# Redesigning a minibinder for a C_GCAxxG_C_C family protein

Our target was a C_GCAxxG_C_C family protein from a Chloroflexota bacterium.

Target sequence: MIAGGDHYLNPIPEVLVKASCPLGGGIGGCREDVCGLVTGGILIMGAIWGRTSPDEDDKPLYELARRFRQYFIDRFDTSVCDPIRKSFPESEKPCAPLVEDATRLLITMIEEAAQDEPFRSKKK

Starting binder: SDLREDFQELVDEYDFSPSVVEALERLLERALSPENPDDKKAVIGAAVFLLMALEFLDDDDDDREAREAAKEFLRRLIRYVEEN

This is the structural model for those sequences.
Amino acid sequence: MIAGGDHYLNPIPEVLVKASCPLGGGIGGCREDVCGLVTGGILIMGAIWGRTSPDEDDKPLYELARRFRQYFIDRFDTSVCDPIRKSFPESEKPCAPLVEDATRLLITMIEEAAQDEPFRSKKK
Amino acid sequence: SDLREDFQELVDEYDFSPSVVEALERLLERALSPENPDDKKAVIGAAVFLLMALEFLDDDDDDREAREAAKEFLRRLIRYVEEN
């Protein structure tokens, strides 16, 4: 509780970056599992709205996470690292073009979720 | 030095892919000119997401210095948003 005392995400961003590290390369670099952008974006949603009490309803957060994941499914027919990586031309680093699109989507989803129940009421 | 100058120096010094440049620029624009009070969480969250994504792109050793510079810029951006 001492770190991050009276503001959200401030010293927490470093902890999140560290915690996300093993998600890279489709979980530990194996490339056979979920893309790190998918799991990383969902981790960010959890950092903002994750429950800290068993009395809180986590179904809305699950839905938000599924919608972020669904973007990758709609675009690539998969959320798995290796097929997504191979969908990009060899002239780019794997997944580099996806970084901008995923960032834009994440910003949009967070802003929209913040305007509606139940996430709007958590600002209090 | 201001964040816009820092961004320009970063992208002038290193050869980032266009998609990474666009992501950084979008965050910068949001950090400097938020459209509503709720943009703060989105900008900080997306900046942390980019820190993570740059780490995930680390399969080219020639770009290590560029990636560390971009991460340092993102840390400054996060601090700016928190303070303003």

Every structure here was modelled, and every verdict on binding is a prediction drawn from the modelled interface, with nothing measured.

## Round 1: Arg26Tyr and Phe56Tyr

We began with two binder mutations. Arg26, in helix 2, formed a salt bridge with target Glu100 but lay against the like-charged Arg104. Phe56, in helix 3, rested on target Ser20, Leu23, Gly24 and Gly36.

The pair came out ahead of the start in the prediction and became our reference. Tyr26 lay across target Arg104 and Ile107, while Tyr56 hydrogen-bonded to the Ser20 backbone. Relief of charge repulsion, the new bond, or both could have helped.

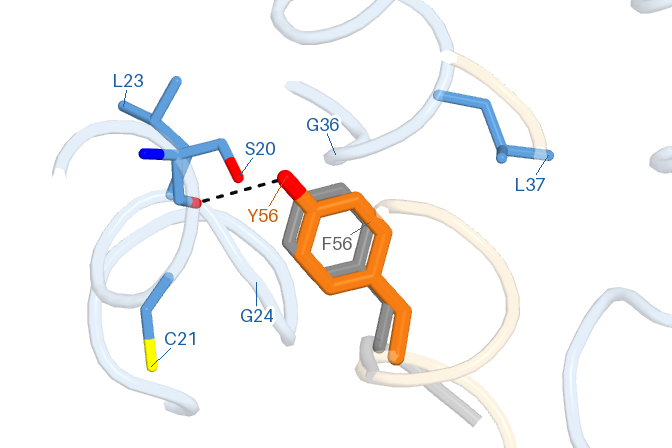
Phe56Tyr near target Ser20, Gly24 and Gly36, with the old side chain gray, the new one orange and target residues blue. Dashes in these pictures mark polar contacts in a single prediction; a bond that most other predictions lack is treated as absent in the text.

## Round 2: Ala46Val and Glu82Tyr

Ala46, in helix 3, sat against target Ile107, and Glu82, in helix 4, touched target Asn10.

The predicted effect was negative, so the reference stood. Tyr82 reached target Ile12 and Pro13 as well, and Val46 kept Ile107, but the whole binder shifted. Perhaps a branched side chain needed more room than position 46 offered.

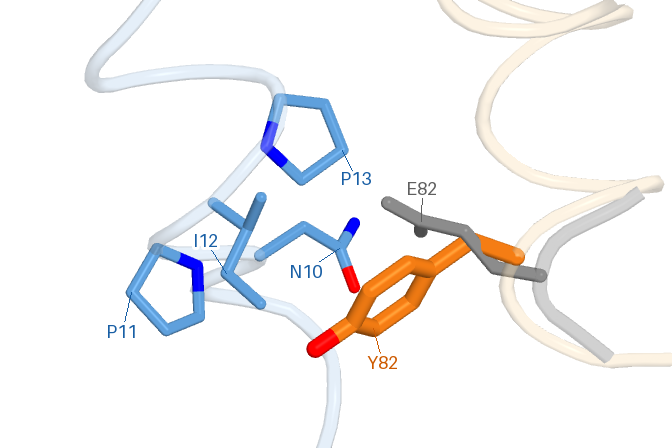
Glu82Tyr beside target Asn10, Ile12 and Pro13, with the old binder laid onto the new pose.

## Round 3: Ser17Ile and Glu82Tyr

Here the same mutation of Glu82, the neighbour of target Asn10, had a different partner. Ser17, in a loop, only grazed target Ala96.

The prediction was essentially level, and neither mutation was kept. Ile17 met target Lys93 and Ala96, while Tyr82 stayed on Asn10. Since tyrosine seemed tolerable here, Val46 became the likelier culprit in round 2.

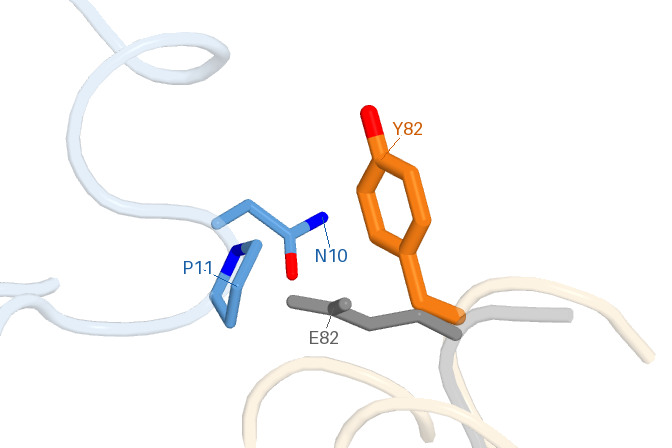
Glu82Tyr beside target Asn10 and Pro11.

## Round 4: Ser19Val and Tyr26Val

Both positions lay in helix 2, Ser19 against target Pro97 and Tyr26 against target Arg104 and Ile107.

This design fell far behind the reference in the prediction. Val19 added target Ala96, but Val26 no longer reached Ile107, and binder Met52 lost target Leu16 and Leu43. Valine probably covered too little of the surface under the ring, and two valines may also have strained the helix.

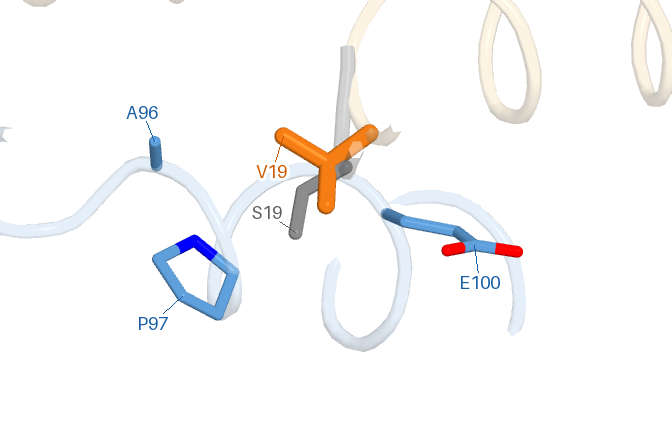
Ser19Val near target Ala96, Pro97 and Glu100.

## Round 5: Lys41Phe and Ala42Met

Now to the start of helix 3, where Lys41 brushed target Ile48 and Ala42 nestled against target Ile110 and Glu111.

The predicted effect was strongly negative, and both were dropped. Phe41 still hardly reached Ile48. Met42 added target Ile107, while binder Leu27 lost Thr103. Extra bulk may have wedged the helices apart, though we could not tell which mutation was responsible.

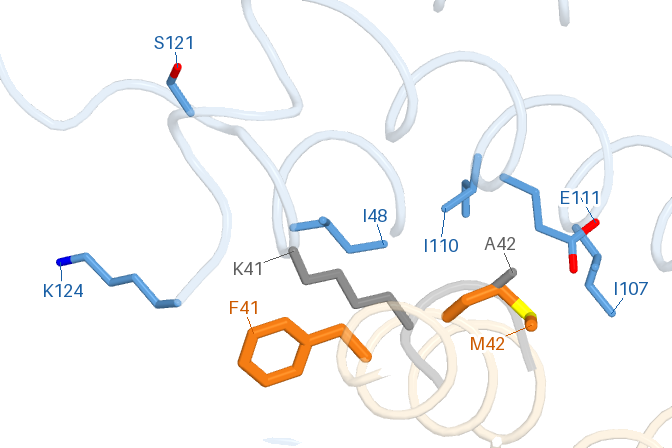
Ala42Met and Lys41Phe among target Ile48, Ile107, Ile110 and Glu111.

## Round 6: Tyr26Arg and Pro37Glu

Tyr26, lying over target Arg104 and Ile107, went back to arginine. Pro37, in a loop, had only faint contact with target Lys123.

In the prediction, this pair came out far behind, leaving the reference in place. Arg26 again faced the positive Arg104, now without its original bridge to Glu100, and Glu37 found no lasting partner. Repulsion was a plausible cause, although losing proline might also have loosened the loop.

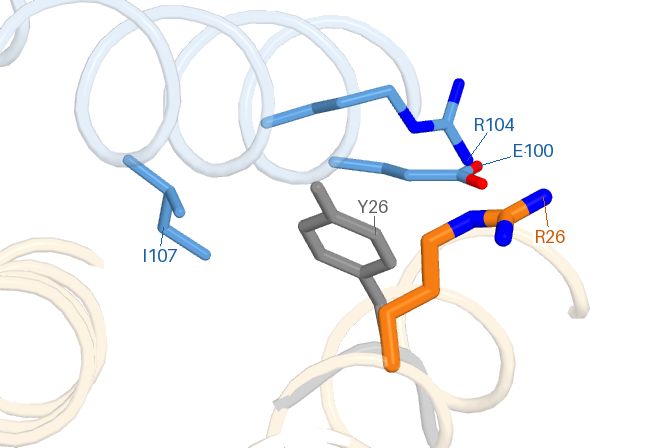
Tyr26Arg near target Glu100, Arg104 and Ile107.

## Round 7: Pro37Leu and Leu50Ile

Both residues were marginal to the interface: Pro37 skimmed target Lys123, and Leu50, in helix 3, skimmed target Val99 and Thr103.

The predicted effect was neutral, and we kept the reference. Leu37 made no stable contact. Ile50 settled against Thr103 as binder Leu27 lost it, so this may simply have traded one contact for another.

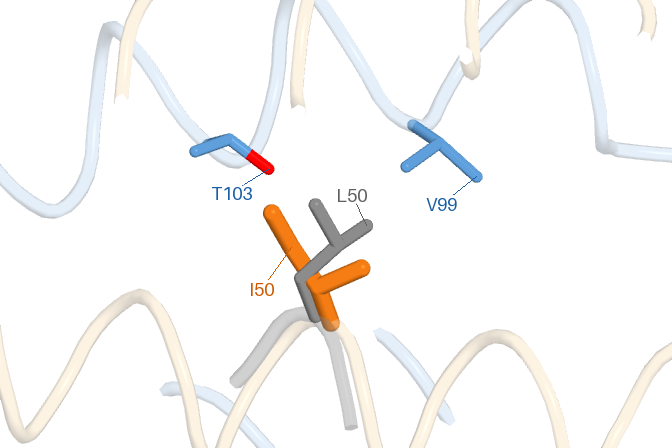
Leu50Ile beside target Val99 and Thr103.

## Round 8: Pro37Leu and Ala46Thr

Pro37, at the fringe near target Lys123, again became leucine, this time alongside a mutation of Ala46, which faced target Ile107.

The prediction put the result far behind the reference. Thr46 still touched Ile107, but helix 2 rearranged its contacts: binder Tyr26 left target Arg104 and hydrogen-bonded to Glu111. Leu37 had just been tolerated, so suspicion fell on threonine. Like valine, it branches close to the backbone, which this spot apparently could not accommodate.

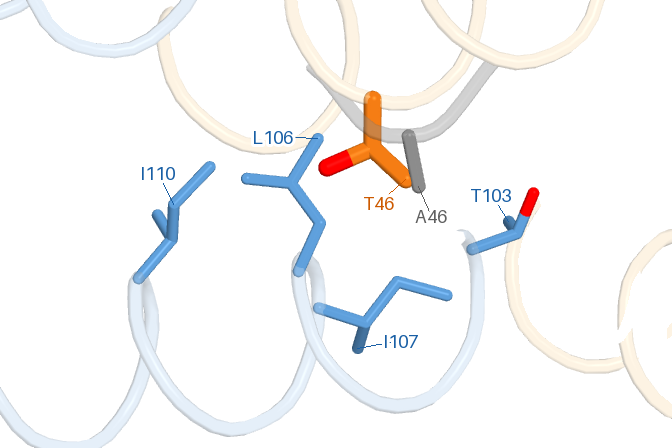
Ala46Thr near target Thr103, Leu106, Ile107 and Ile110.

## Round 9: Ala23His and Asp63Gln

Ala23, in helix 2, lay against target Glu100. Asp63, in helix 4, made a salt bridge with target Lys93.

Together they had a large negative predicted effect and were discarded. His23 hydrogen-bonded to the Glu100 backbone and touched target Thr103, but Gln63 lost the bridge. Either that loss or crowding by histidine could have outweighed the new bond.

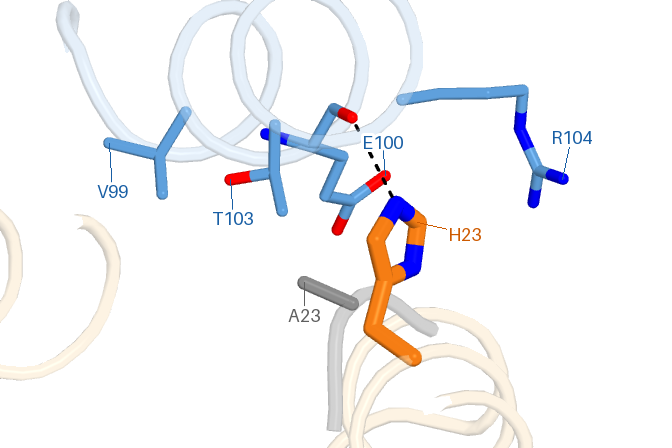
Ala23His near target Glu100, Thr103 and Arg104.

## Round 10: Lys41Ile and Glu82Arg

We returned to Lys41, just within reach of target Ile48, and Glu82, beside target Asn10.

This design came out about even in the prediction and was not adopted. Ile41 met target Tyr8 and Ile48, Arg82 hydrogen-bonded to the backbone of target Leu9, and binder Ile44 also reached Leu9. The contacts looked richer, so they did not explain the flat result.

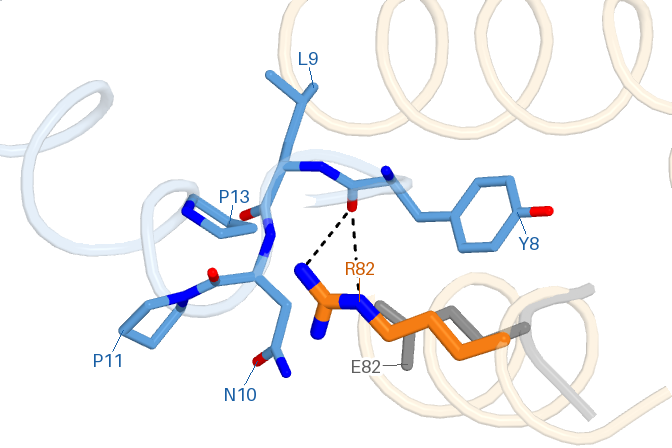
Glu82Arg beside target Leu9 and Asn10.

## Round 11: Val20Ile and Lys41Ile

Val20, in helix 2, had no consistent contact with the target, and Lys41 again started from its light touch on target Ile48.

The predicted effect was positive, and this became the new reference, carrying Ile20, Tyr26, Ile41 and Tyr56. Ile20 reached target Ala96 and Val99, while Ile41 lay against Tyr8 and Ile48. Both put hydrocarbon on largely nonpolar surfaces. Given round 10, the extra carbon at position 20 may have mattered more.

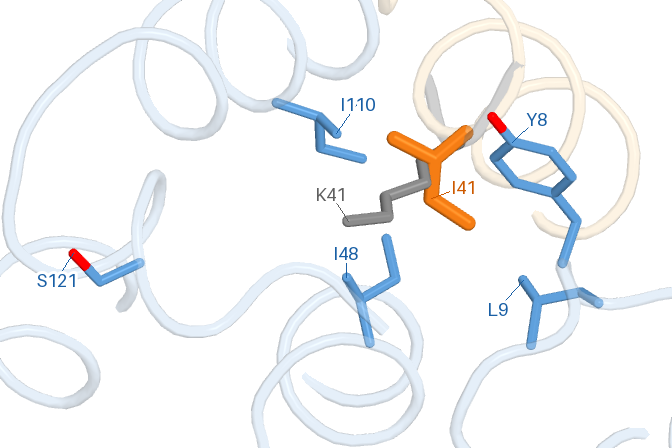
Lys41Ile near target Tyr8, Leu9 and Ile48.

## Round 12: Asp38Ser and Phe49Tyr

Asp38, in a loop, formed a salt bridge with target Lys123. Phe49, in helix 3, filled a pocket lined by target Leu37, Gly40, Gly41, Ala102, Thr103 and Leu106.

The prediction showed little change, so the reference held. Tyr49 kept the pocket and hydrogen-bonded to the Leu37 backbone, while Ser38 gave up the bridge. The pocket seemed to accept either ring, though a gain and a loss might have cancelled.

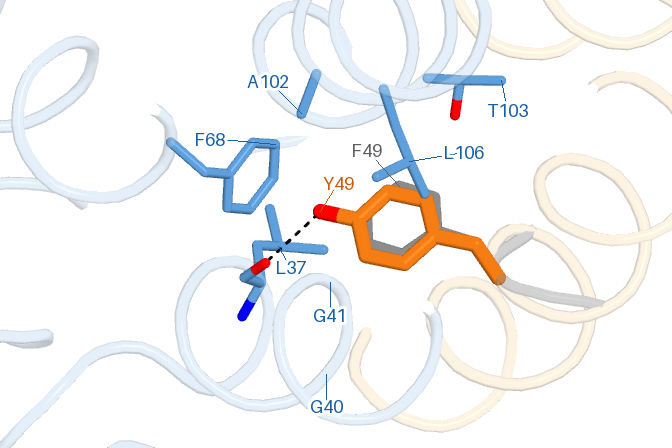
Phe49Tyr among target Leu37, Gly40, Gly41, Ala102, Thr103 and Leu106.

## Round 13: Ala42Leu and Glu82Val

In this reference, Ala42 fitted against target Ile107, Ile110 and Glu111, and Glu82 still touched target Asn10.

The pair finished far behind in the prediction and was set aside. Leu42 retained only Ile110, and Val82 moved to target Pro13. The binder shifted, pulling its Ile20 off Ala96 and Val99. Taken with the earlier methionine, this suggested that position 42 had little spare room.

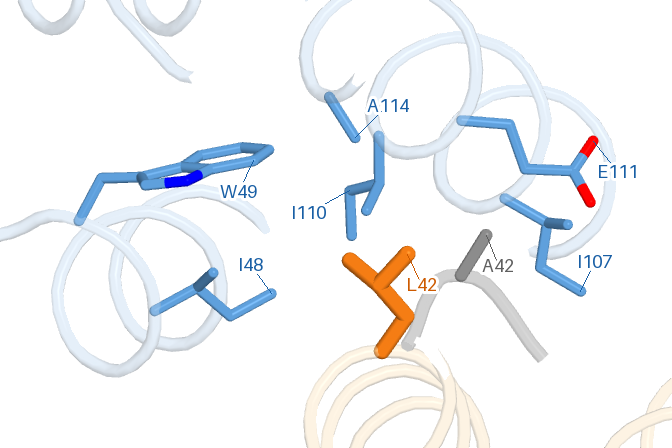
Ala42Leu near target Ile107, Ile110 and Glu111.

## Round 14: Glu9Arg and Tyr56Phe

Glu9, in helix 1, lay clear of the target. Tyr56 hydrogen-bonded to the backbone of target Ser20 and covered Gly24 and Gly36.

The predicted effect was negligible, and the reference stayed. Arg9 remained out of contact, while Phe56 lost the bond but rested on target Ser20, Leu23, Gly24 and Gly36. So the hydroxyl appeared dispensable, which pointed to Tyr26 as the main gain in round 1.

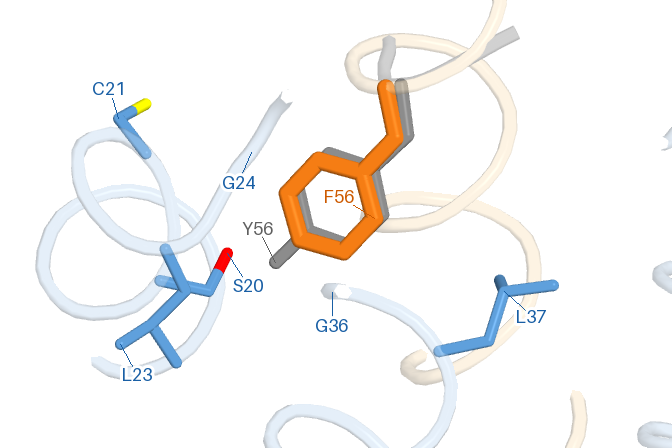
Tyr56Phe near target Ser20, Leu23, Gly24 and Gly36.

## Round 15: Tyr26Arg and Tyr56Phe

These mutations reversed round 1, removing the tyrosine over target Arg104 and Ile107 and the one bonded to target Ser20.

The predicted effect was sharply negative, so both tyrosines stayed. Phe56 sat just as in round 14, where it was tolerated, which implicated Arg26. That arginine still touched Ile107, so the likelier problems were its charge beside Arg104 and the missing ring.

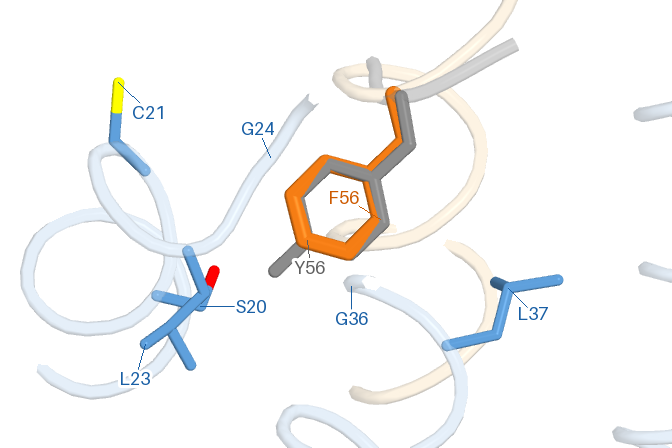
Tyr56Phe beside target Ser20, Leu23, Gly24 and Gly36.

## Round 16: Gly45Leu and Tyr56Gln

Gly45, in helix 3, lightly contacted target Leu9, Ile44 and Leu106. Tyr56 lay over target Gly24 and Gly36, bonded to Ser20.

The prediction left this design far behind the reference. Leu45 pressed against target Ile44 and Ile48, while binder Ile41 lost Tyr8 and Ile48, and binder Ala42 lost Ile110. Gln56 stayed by the glycines without the hydrogen bond. Leucine may have displaced its neighbours, and glutamine may have been a poor substitute for a flat ring.

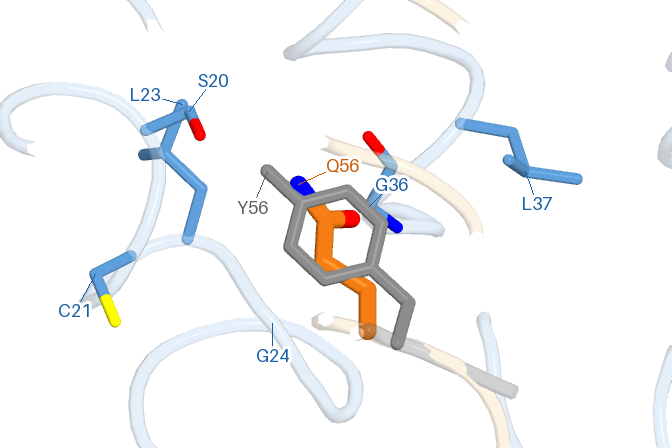
Tyr56Gln near target Ser20, Gly24 and Gly36.

## Round 17: Arg30Met and Phe49Leu

Arg30, in helix 2, touched target Ile107 and formed a salt bridge with Glu111. Phe49 occupied the pocket between target Leu37 and Leu106.

Their predicted effect was negative, and neither was retained. Met30 lost the bridge and scarcely reached the target. Leu49 gained target Ile44 but lost Gly41 and Thr103. The missing charge and a less well filled pocket were both reasonable explanations.

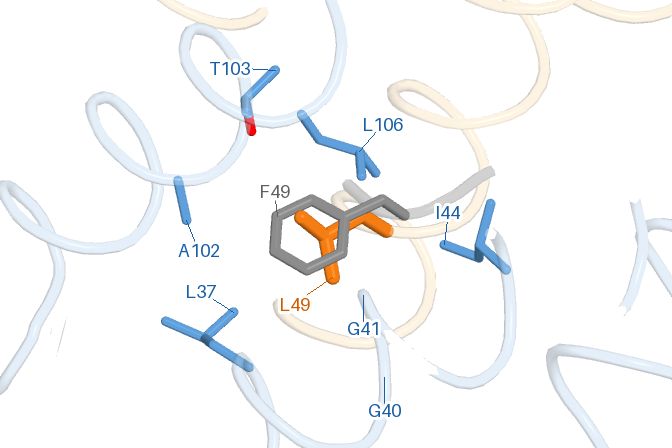
Phe49Leu among target Leu37, Gly40, Ile44, Ala102 and Leu106.

## Round 18: Ile20Val and Asp58Asn

Ile20 rested on target Ala96 and Val99, whereas Asp58, in a loop, only brushed target Lys93.

The variant came out behind in the prediction, so Ile20 and Asp58 remained. Neither replacement held a contact, and binder Ala53 also lost Val99. Since Asp58 had touched so little, the shorter side chain at position 20 was the more likely cause, in keeping with round 11.

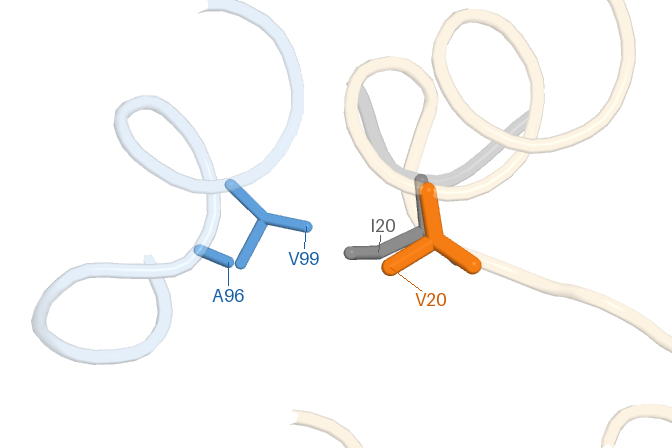
Ile20Val beside target Ala96 and Val99.

## Round 19: Glu22Gln and Leu50Phe

Glu22, in helix 2, bridged to target Arg104 while lying against the like-charged Glu100. Leu50 just grazed target Val99 and Thr103.

The prediction hardly moved, and the reference was unchanged. Gln22 shed both the attraction and the repulsion, which may have offset each other. Phe50 met Val99 with no evident benefit.

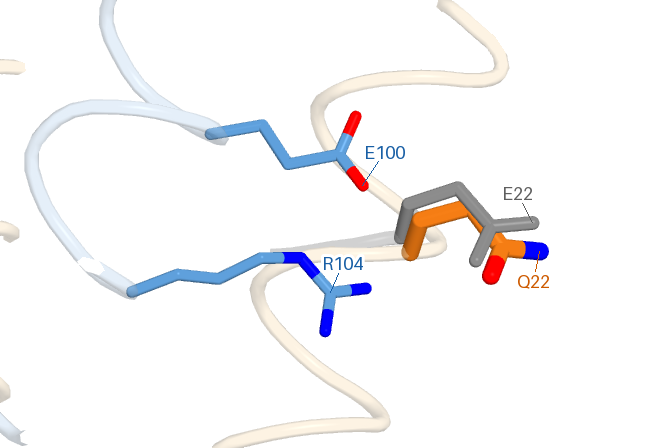
Glu22Gln near target Glu100 and Arg104.

## What this target wants from a binder

The best design was the reference from round 11, carrying Val20Ile, Arg26Tyr, Lys41Ile and Phe56Tyr. It came out far ahead of the start in the prediction, with a confidently modelled interface.

Final binder: SDLREDFQELVDEYDFSPSIVEALEYLLERALSPENPDDKIAVIGAAVFLLMALEYLDDDDDDREAREAAKEFLRRLIRYVEEN

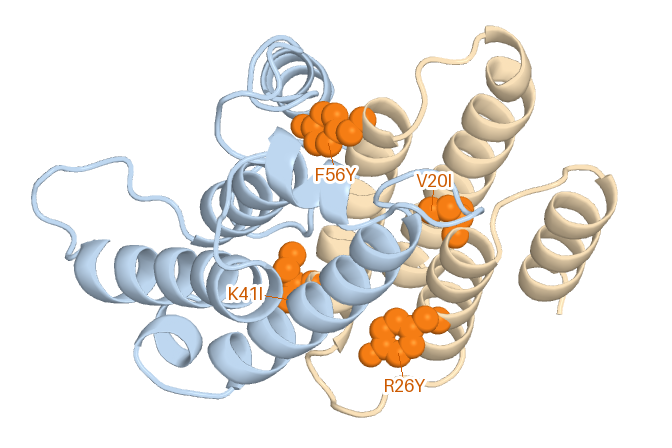
The whole final complex, with the target pale blue, the binder pale orange and side chains that differ from the start as orange spheres.

Binder helices 2 and 3 carried most of the interface. Because mutations came in pairs, the lessons for single positions remain inferences.

On helix 2, the predictions favored tyrosine at position 26, across target Arg104 and Ile107, and isoleucine at 20, long enough to reach target Ala96 and Val99. On helix 3, they favored aromatic rings at 49, in the pocket by target Gly40 and Gly41, and at 56, over Gly24 and Gly36. Phenylalanine and tyrosine appeared acceptable at both. Isoleucine at 41 suited target Tyr8 and Ile48, though its own benefit was uncertain.

The predictions also favored keeping the salt bridges from binder Arg30 to target Glu111 and from binder Asp63 to target Lys93, although neither was tested alone. Binder positions 17, 50 and 82 accepted new contacts without a predicted gain.

Above all, the predictions argued against a positive charge at binder position 26 and against enlarging the small residues facing the target. Every design that replaced Ala23, Ala42, Gly45 or Ala46 came out behind, so these were best left small, probably letting the helices lie close against the target.